The target was a DUF309 domain-containing protein from Hydrogenimonas.

Target sequence: MGEACKTFIQLIKKCEYYEAHEVLEDIWFPRRFEKDEEILIIKGFINASVAFELVKKGRMEAAKKAWNVYLKYSPLLENSTSEHLPIYKEIEKLLEQKYEQLFRS

Starting minibinder: QSPVERFIELLAKGASANLEELIELLQQVRPSEISREFRKYYARSPEIGERIAVTLLEVIKEAGLEDDYTAVEVALPPQ

Predicted starting complex, target first:
Amino acid sequence: MGEACKTFIQLIKKCEYYEAHEVLEDIWFPRRFEKDEEILIIKGFINASVAFELVKKGRMEAAKKAWNVYLKYSPLLENSTSEHLPIYKEIEKLLEQKYEQLFRS
Amino acid sequence: QSPVERFIELLAKGASANLEELIELLQQVRPSEISREFRKYYARSPEIGERIAVTLLEVIKEAGLEDDYTAVEVALPPQ
């Protein structure tokens, strides 16, 4: 989990949003039917990176739908006891900063 | 033939495809794999690609997996 989240952060910073979603998709997809808090958190992160790629392609309505999926799961960070919480919070901060840049500008 | 190749091939058949089989195959295939395979079809025939896109979105909706497959929109033509 931790190494994948580090790679995700670097790809988001490079604006490589499609590649970022693939990194977490590899963890999420085999485990997607688990009702595990961490898997749902990363499902949110995947959808945020998908939203940013859709903005890059001019697909604003589809981008808003994907961002709403991120917002559905981001509240899980407030009550999480995961050992990875520090890096999840780092990701949350980065994604919300990118949202302000892409959706408000 | 891979699961994603089978899935996209069945989508290309449209209304003749079995919905239950399509939903089963969808759940075996990553969103990123669908996007990669779809682009091959769209490059050869935009008309076939348009039909695949419509059927793909319908199958995702019927399966209740819209939130799991948002990434396929990256490869689809503007609707």

All structures and binding effects described here came from computation, not from measurement.

## Round 1: P31→Y and V74→I

With P31→Y and V74→I, the binder scored far below the starting design, which remained the parent. In the parent, P31 in helix 3 lay against the target's E25, W28 and F29, while V74 in helix 5 sat among the target's Y18, E53, L54 and K57. The mutant could not be placed reliably on the target, so it had no contacts to compare. A tyrosine may have been too large for the proline's site, but either mutation could have been responsible.

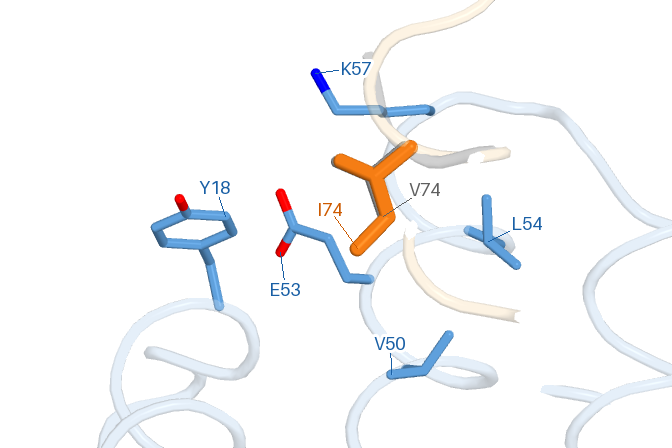
V74→I, with the old side chain in gray, the new one in orange, and target residues Y18, V50, E53, L54 and K57 in blue. Each close-up shows one of several predicted models, with close polar atoms joined by dashes; the text counts only contacts that most of the models share.

## Round 2: Q27→F and S35→L

Q27→F in helix 2 and S35→L in helix 3 lowered predicted affinity and were dropped. F27 kept the backbone hydrogen bond to the target's R32 and added packing against its F33. L35 leaned on the target's Y18, which serine had only grazed, but the binder's V74 lost its contact with that ring. The leucine may have gained its packing at the valine's expense.

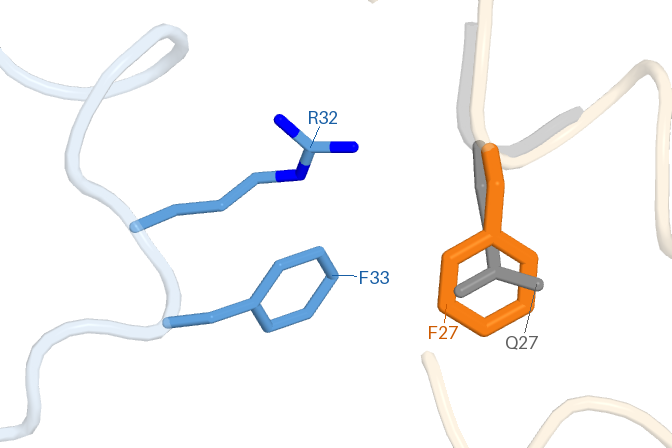
Q27→F beside target residues R32 and F33.

## Round 3: D67→W and P78→E

D67→W in helix 5 and P78→E in the C-terminal loop sent computed binding sharply down, and the parent stayed. D67 had formed a salt bridge with the target's K72. Tryptophan lay against the target's V69 and K72 but could not pair with the charge, a plausible source of the loss. E78 made fuller contact with the target's R59 than proline had. Elsewhere, binder S35 gained contact with target Y18, and binder A71 lost target H21.

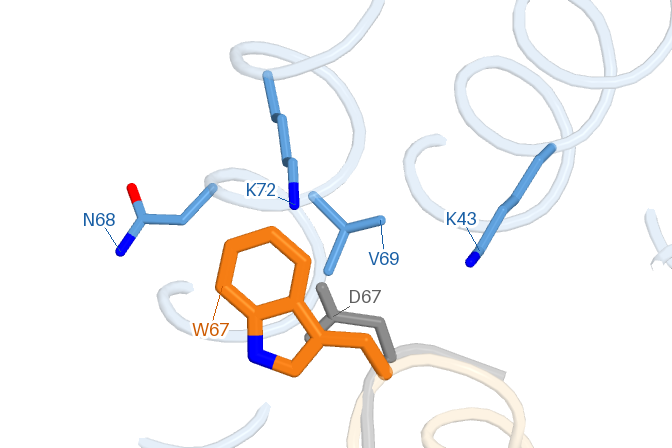
D67→W with the target's K43, N68, V69 and K72.

## Round 4: V74→Y and L76→M

The pair V74→Y and L76→M was predicted to destabilize the complex greatly and was not kept. Y74 retained all of valine's partners, reached the target's V50 and H21, and hydrogen-bonded to the histidine, which the binder's A71 no longer touched. Binder R36 gained a hydrogen bond to target Y18, and M76 in the loop preserved the backbone hydrogen bond to target R59. Despite the added contacts, a large, rigid ring may have crowded the site around position 74.

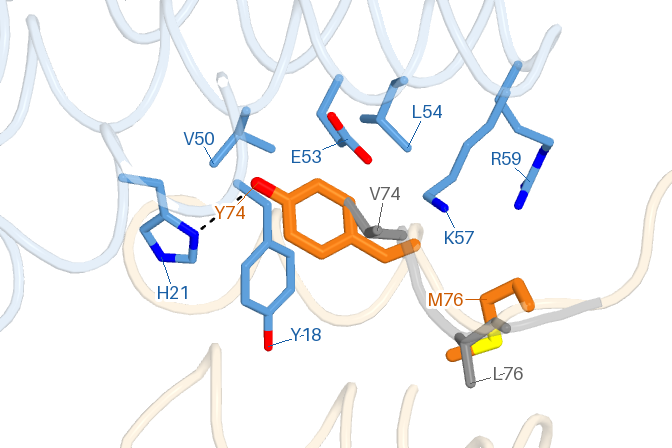
V74→Y and L76→M among target residues Y18, H21, V50, E53, L54, K57 and R59.

## Round 5: E73→L and P78→I

E73→L and P78→I left predicted affinity about where it was, so the parent was retained. In helix 5, E73 had touched the target's L54 and A62 and held its R59 through both a salt bridge and a backbone hydrogen bond. Leucine kept only the L54 contact and the backbone bond, and binder A71 came away from target H21 and V50. A new backbone hydrogen bond between I78 and target R59 may have compensated, or the lost contacts may have been worth little.

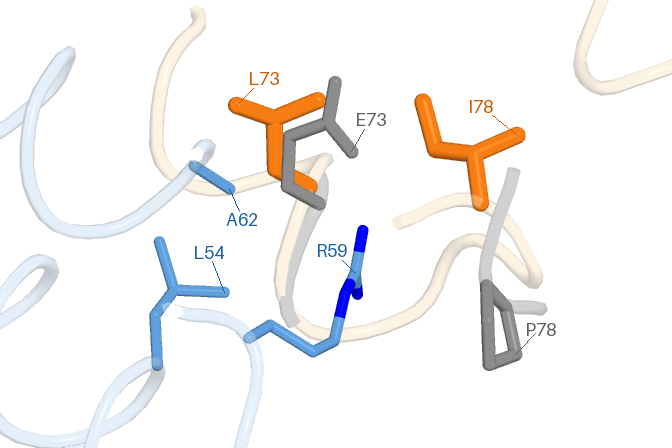
E73→L and P78→I near the target's L54, R59 and A62.

## Round 6: R39→K and D67→E

With R39→K and D67→E, predicted affinity rose, and this design became the parent. R39 in helix 3 had placed a positive charge near the target's K57, whereas K39 made no lasting contact with the target. E67, one methylene longer than aspartate, kept the contact with target V69 and the salt bridge to K72. It also packed against K72, bridged to the target's K43 and hydrogen-bonded to its Y73. Less repulsion and better reach to the lysines could both have helped, but the round did not separate them.

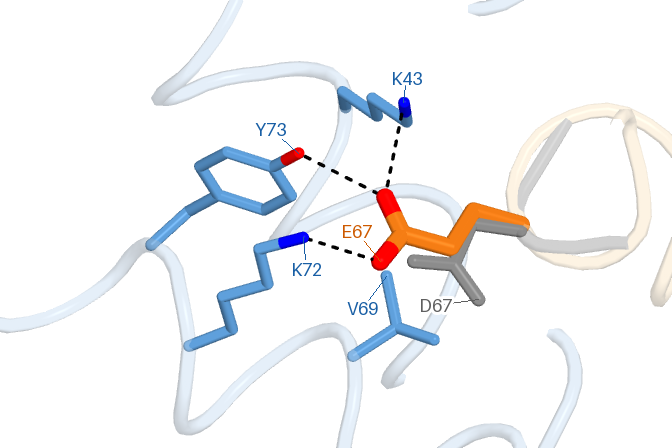
D67→E with target residues K43, V69, K72 and Y73.

## Round 7: E73→M and P78→N

A variant carrying E73→M and P78→N scored about level with the new parent and was set aside. Like leucine earlier, M73 kept the contact with target L54 and the backbone bond to R59 while giving up the salt bridge and target A62. N78 rested against R59, as proline did in this parent. The salt bridge from position 73 again appeared dispensable.

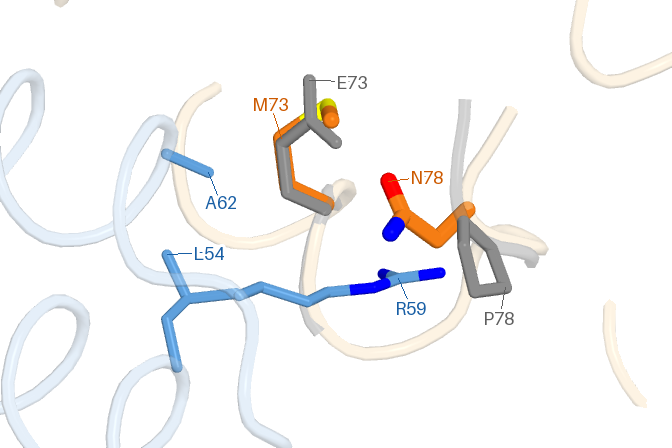
E73→M and P78→N beside target residues L54, R59 and A62.

## Round 8: E67→D and E73→K

The reversion E67→D, combined with E73→K, made little difference to computed binding, and the parent kept both glutamates. D67 lost the links to the target's K43 and Y73 but still touched V69 and bridged to K72. K73 held only the backbone bond to target R59. The contacts did not explain why these losses were tolerated, and the result cautioned against crediting round 6 to E67 alone.

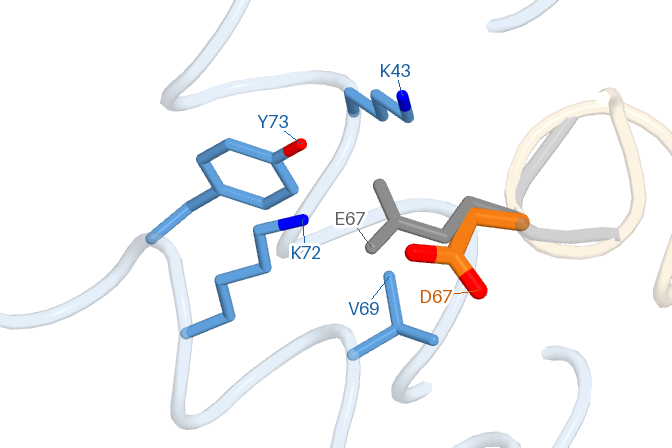
E67→D facing the target's K43, V69, K72 and Y73.

## Round 9: T70→W and P78→I

After T70→W and P78→I, predicted affinity fell steeply, and both were discarded. T70 in helix 5 had hydrogen-bonded to the target's N47 and touched its A66. Tryptophan gave up N47, bonding instead to the backbone of target A62 and spreading over A62, K65 and A66. Binder A71 lost target H21, binder E73 lost A62, and I78 only brushed target R59. Since P78→I had been tolerated in round 5, the likelier cause was the exchange of a small polar side chain for a bulky one at position 70.

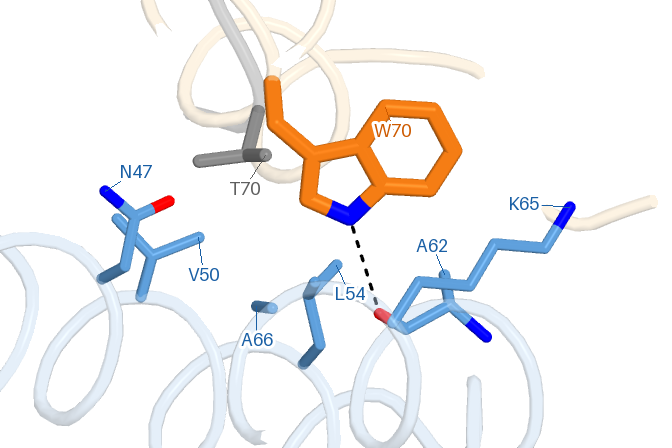
T70→W among target residues N47, V50, L54, A62, K65 and A66.

## Round 10: I8→L and S35→N

Together, I8→L and S35→N were predicted to stabilize the complex, and both passed into the parent. Position 8 in helix 1 had no persistent target contact before or after. N35 hydrogen-bonded to the target's Y18 and, unlike leucine in round 2, left binder V74 in contact with that ring. Binder R30 also gained packing on target E25, while binder P31 lost target W28. The new hydrogen bond was the most direct explanation, although an effect of L8 within the binder could not be excluded.

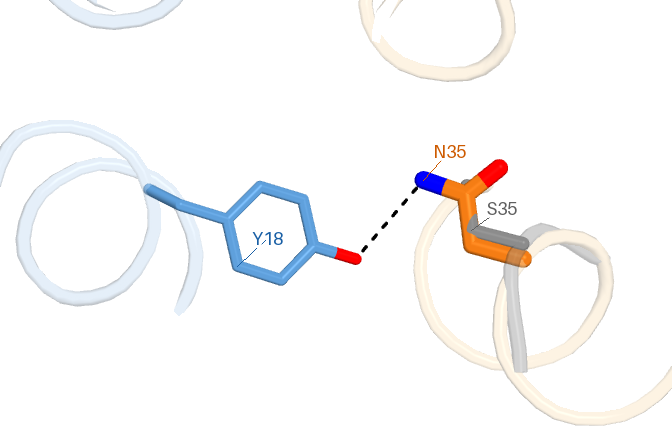
S35→N next to the target's Y18.

## Round 11: Y69→F and E73→R

Y69→F and E73→R gave a design about as likely to bind as the parent, by the model, and neither was adopted. Binder Y69 in helix 5 had only skimmed the target's F29, and phenylalanine had no stable partner on the target. R73 kept just the backbone bond to target R59, so a reversed charge was again tolerated there. Binder P31 traded its contact with target F29 for one with W28.

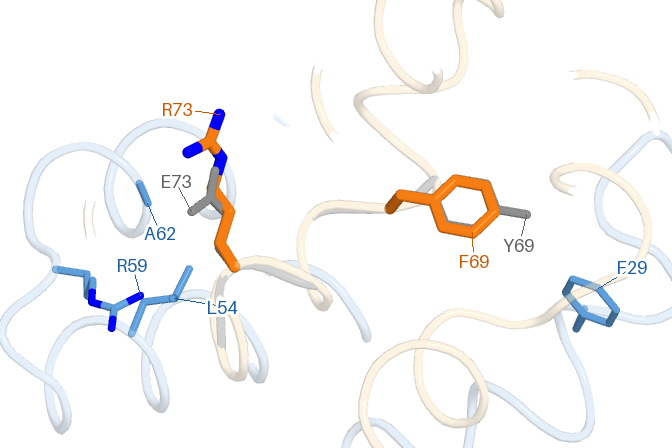
E73→R and Y69→F with target residues F29, L54, R59 and A62.

## Round 12: Y69→F and P77→N

When Y69→F was paired with P77→N, computed binding went down and the parent stood. F69 and N77 lost the faint contacts their predecessors had made with the target's F29 and R59, respectively, and binder P31 again shifted from target F29 to W28. Comparison with round 11 pointed toward P77→N. The contacts explained little, but proline may have usefully stiffened the C-terminal loop.

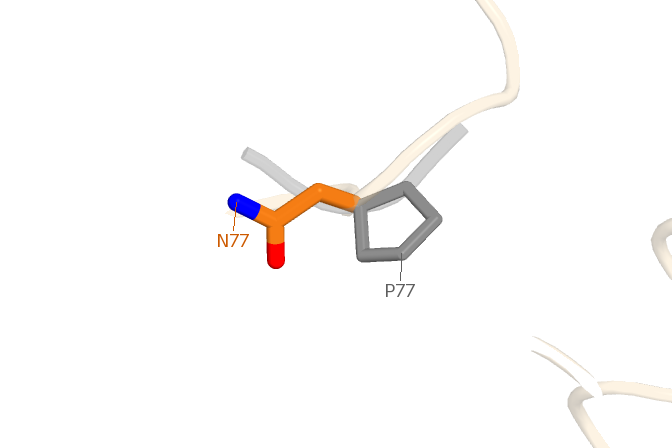
P77→N, with no target residue near enough to be drawn.

## Round 13: E73→Q and V74→T

With E73→Q and V74→T, predicted affinity held roughly steady, and the parent was unchanged. Q73 replaced the salt bridge to target R59 with a hydrogen bond and kept glutamate's other contacts. T74 touched the same target residues as valine: Y18, E53, L54 and K57. Threonine's similar shape probably preserved the fit, and this partly polar site seemed to accept a hydroxyl.

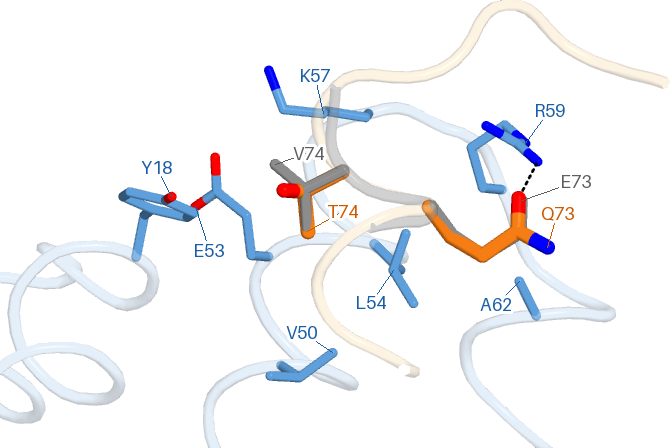
V74→T and E73→Q among the target's Y18, V50, E53, L54, K57, R59 and A62.

## Round 14: E67→P and P78→L

The E67→P and P78→L mutant scored far below the parent and was dropped. The model found no dependable arrangement for the complex. In the parent, E67 engaged the target's K43, V69, K72 and Y73 and made a backbone hydrogen bond to its N47, while P78 hardly reached R59. Proline at 67 removed the charge and may have distorted the backbone of helix 5. It was the stronger suspect, because position 78 had accepted other residues.

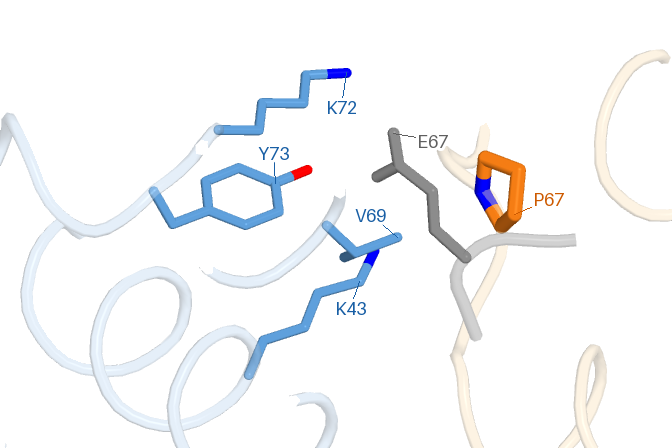
E67→P with target residues K43, V69, K72 and Y73.

## Round 15: R30→A and V74→M

R30→A and V74→M scarcely moved computed binding and were not carried forward. In the loop before helix 3, A30 kept the contact with target F29 but lost E25 and the salt bridge to D26. M74 left the target's K57 and reached its H21 and V50, both of which binder A71 lost. Binder N35 also lost its bond to target Y18. In possible compensation, binder P31 gained contact with target E25, and binder R36 bridged to target E22. Flexible methionine may have adapted to the site more easily than tyrosine had in round 4.

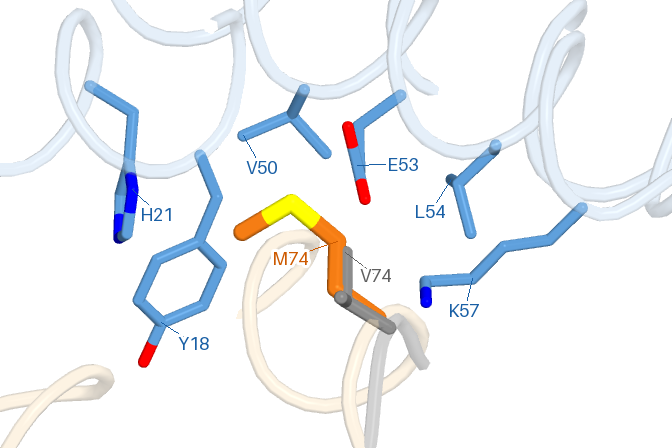
V74→M among target residues Y18, H21, V50, E53, L54 and K57.

## Round 16: R36→K and P78→M

R36→K and P78→M were predicted to leave the complex about equally stable, and the parent stayed. R36 in helix 3 had bridged to the target's E22 in the starting design but made only marginal contact in this parent, so little was probably lost when lysine made none. M78 settled against target R59 without evident benefit.

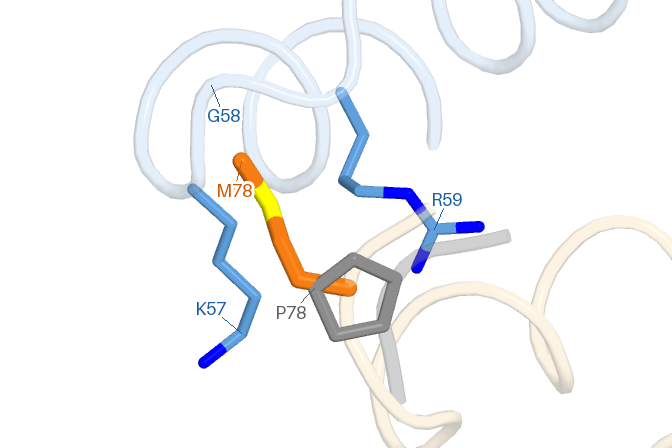
P78→M near the target's K57, G58 and R59.

## Round 17: Q28→I and P31→R

Q28→I and P31→R made the design far less likely to bind, by the model, and neither was kept. In the parent, Q28 in helix 2 lay at the fringe of the target's F29, while P31 sat directly against it. The mutant's position on the target was too uncertain to assign contacts. As in round 1, a large residue had replaced P31, suggesting a need for proline's compactness or rigidity, though neither round changed it alone.

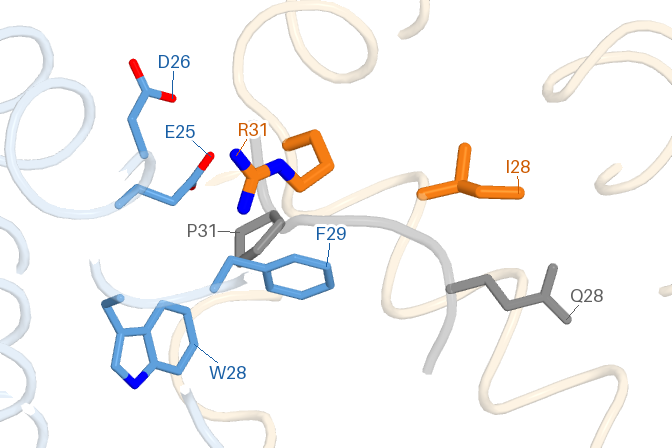
P31→R and Q28→I laid onto the parent's pose, with target residues E25, D26, W28 and F29.

## The resulting design

The best design overall came from round 10. It carried I8→L, S35→N, R39→K and D67→E, scored above the starting design, and had a confidently predicted interface.

Final sequence: QSPVERFLELLAKGASANLEELIELLQQVRPSEINREFKKYYARSPEIGERIAVTLLEVIKEAGLEEDYTAVEVALPPQ

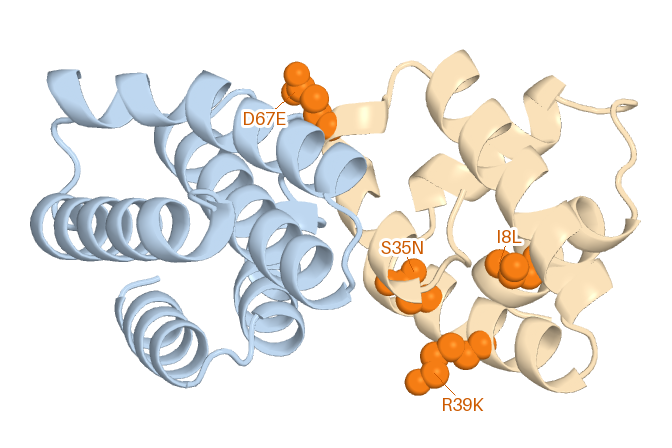
The final complex, with the target in pale blue, the binder in pale orange, and side chains that differ from the start as orange spheres.

## What the predictions favored

Helix 5 carried much of the modelled interface. The predictions favored acidic residues facing the target's K43 and K72: glutamate at binder position 67 reached both, aspartate was tolerated, and the unmutated D68 also bridged to K43. They favored a small hydrogen-bonding residue at 70, opposite target N47, followed by A71 against target H21 and V50. At 74, valine, threonine or methionine suited the site around the target's Y18, E53 and L54. Binder positions 73 and 76 held target R59 through backbone hydrogen bonds, and the side chains at 73 and 78 could vary widely.

Around helix 3, the preferred binder kept P31 against target F29 and S32 hydrogen-bonded to target E25, with Q27 and R30 reaching the target's R32 and D26. It had asparagine at 35 to bond with target Y18, and lysine at 39, which stayed clear of target K57, although neither mutation was tested alone.

The changes to avoid, all inferred from paired mutations, were large residues at 31, tryptophan or proline at 67, bulky aromatics at 70 and 74, and possibly leucine at 35 or the loss of P77. Extra packing from large rings repeatedly accompanied lower predicted affinity, whereas both gains came with modest substitutions that added a hydrogen bond or matched the target's charges better.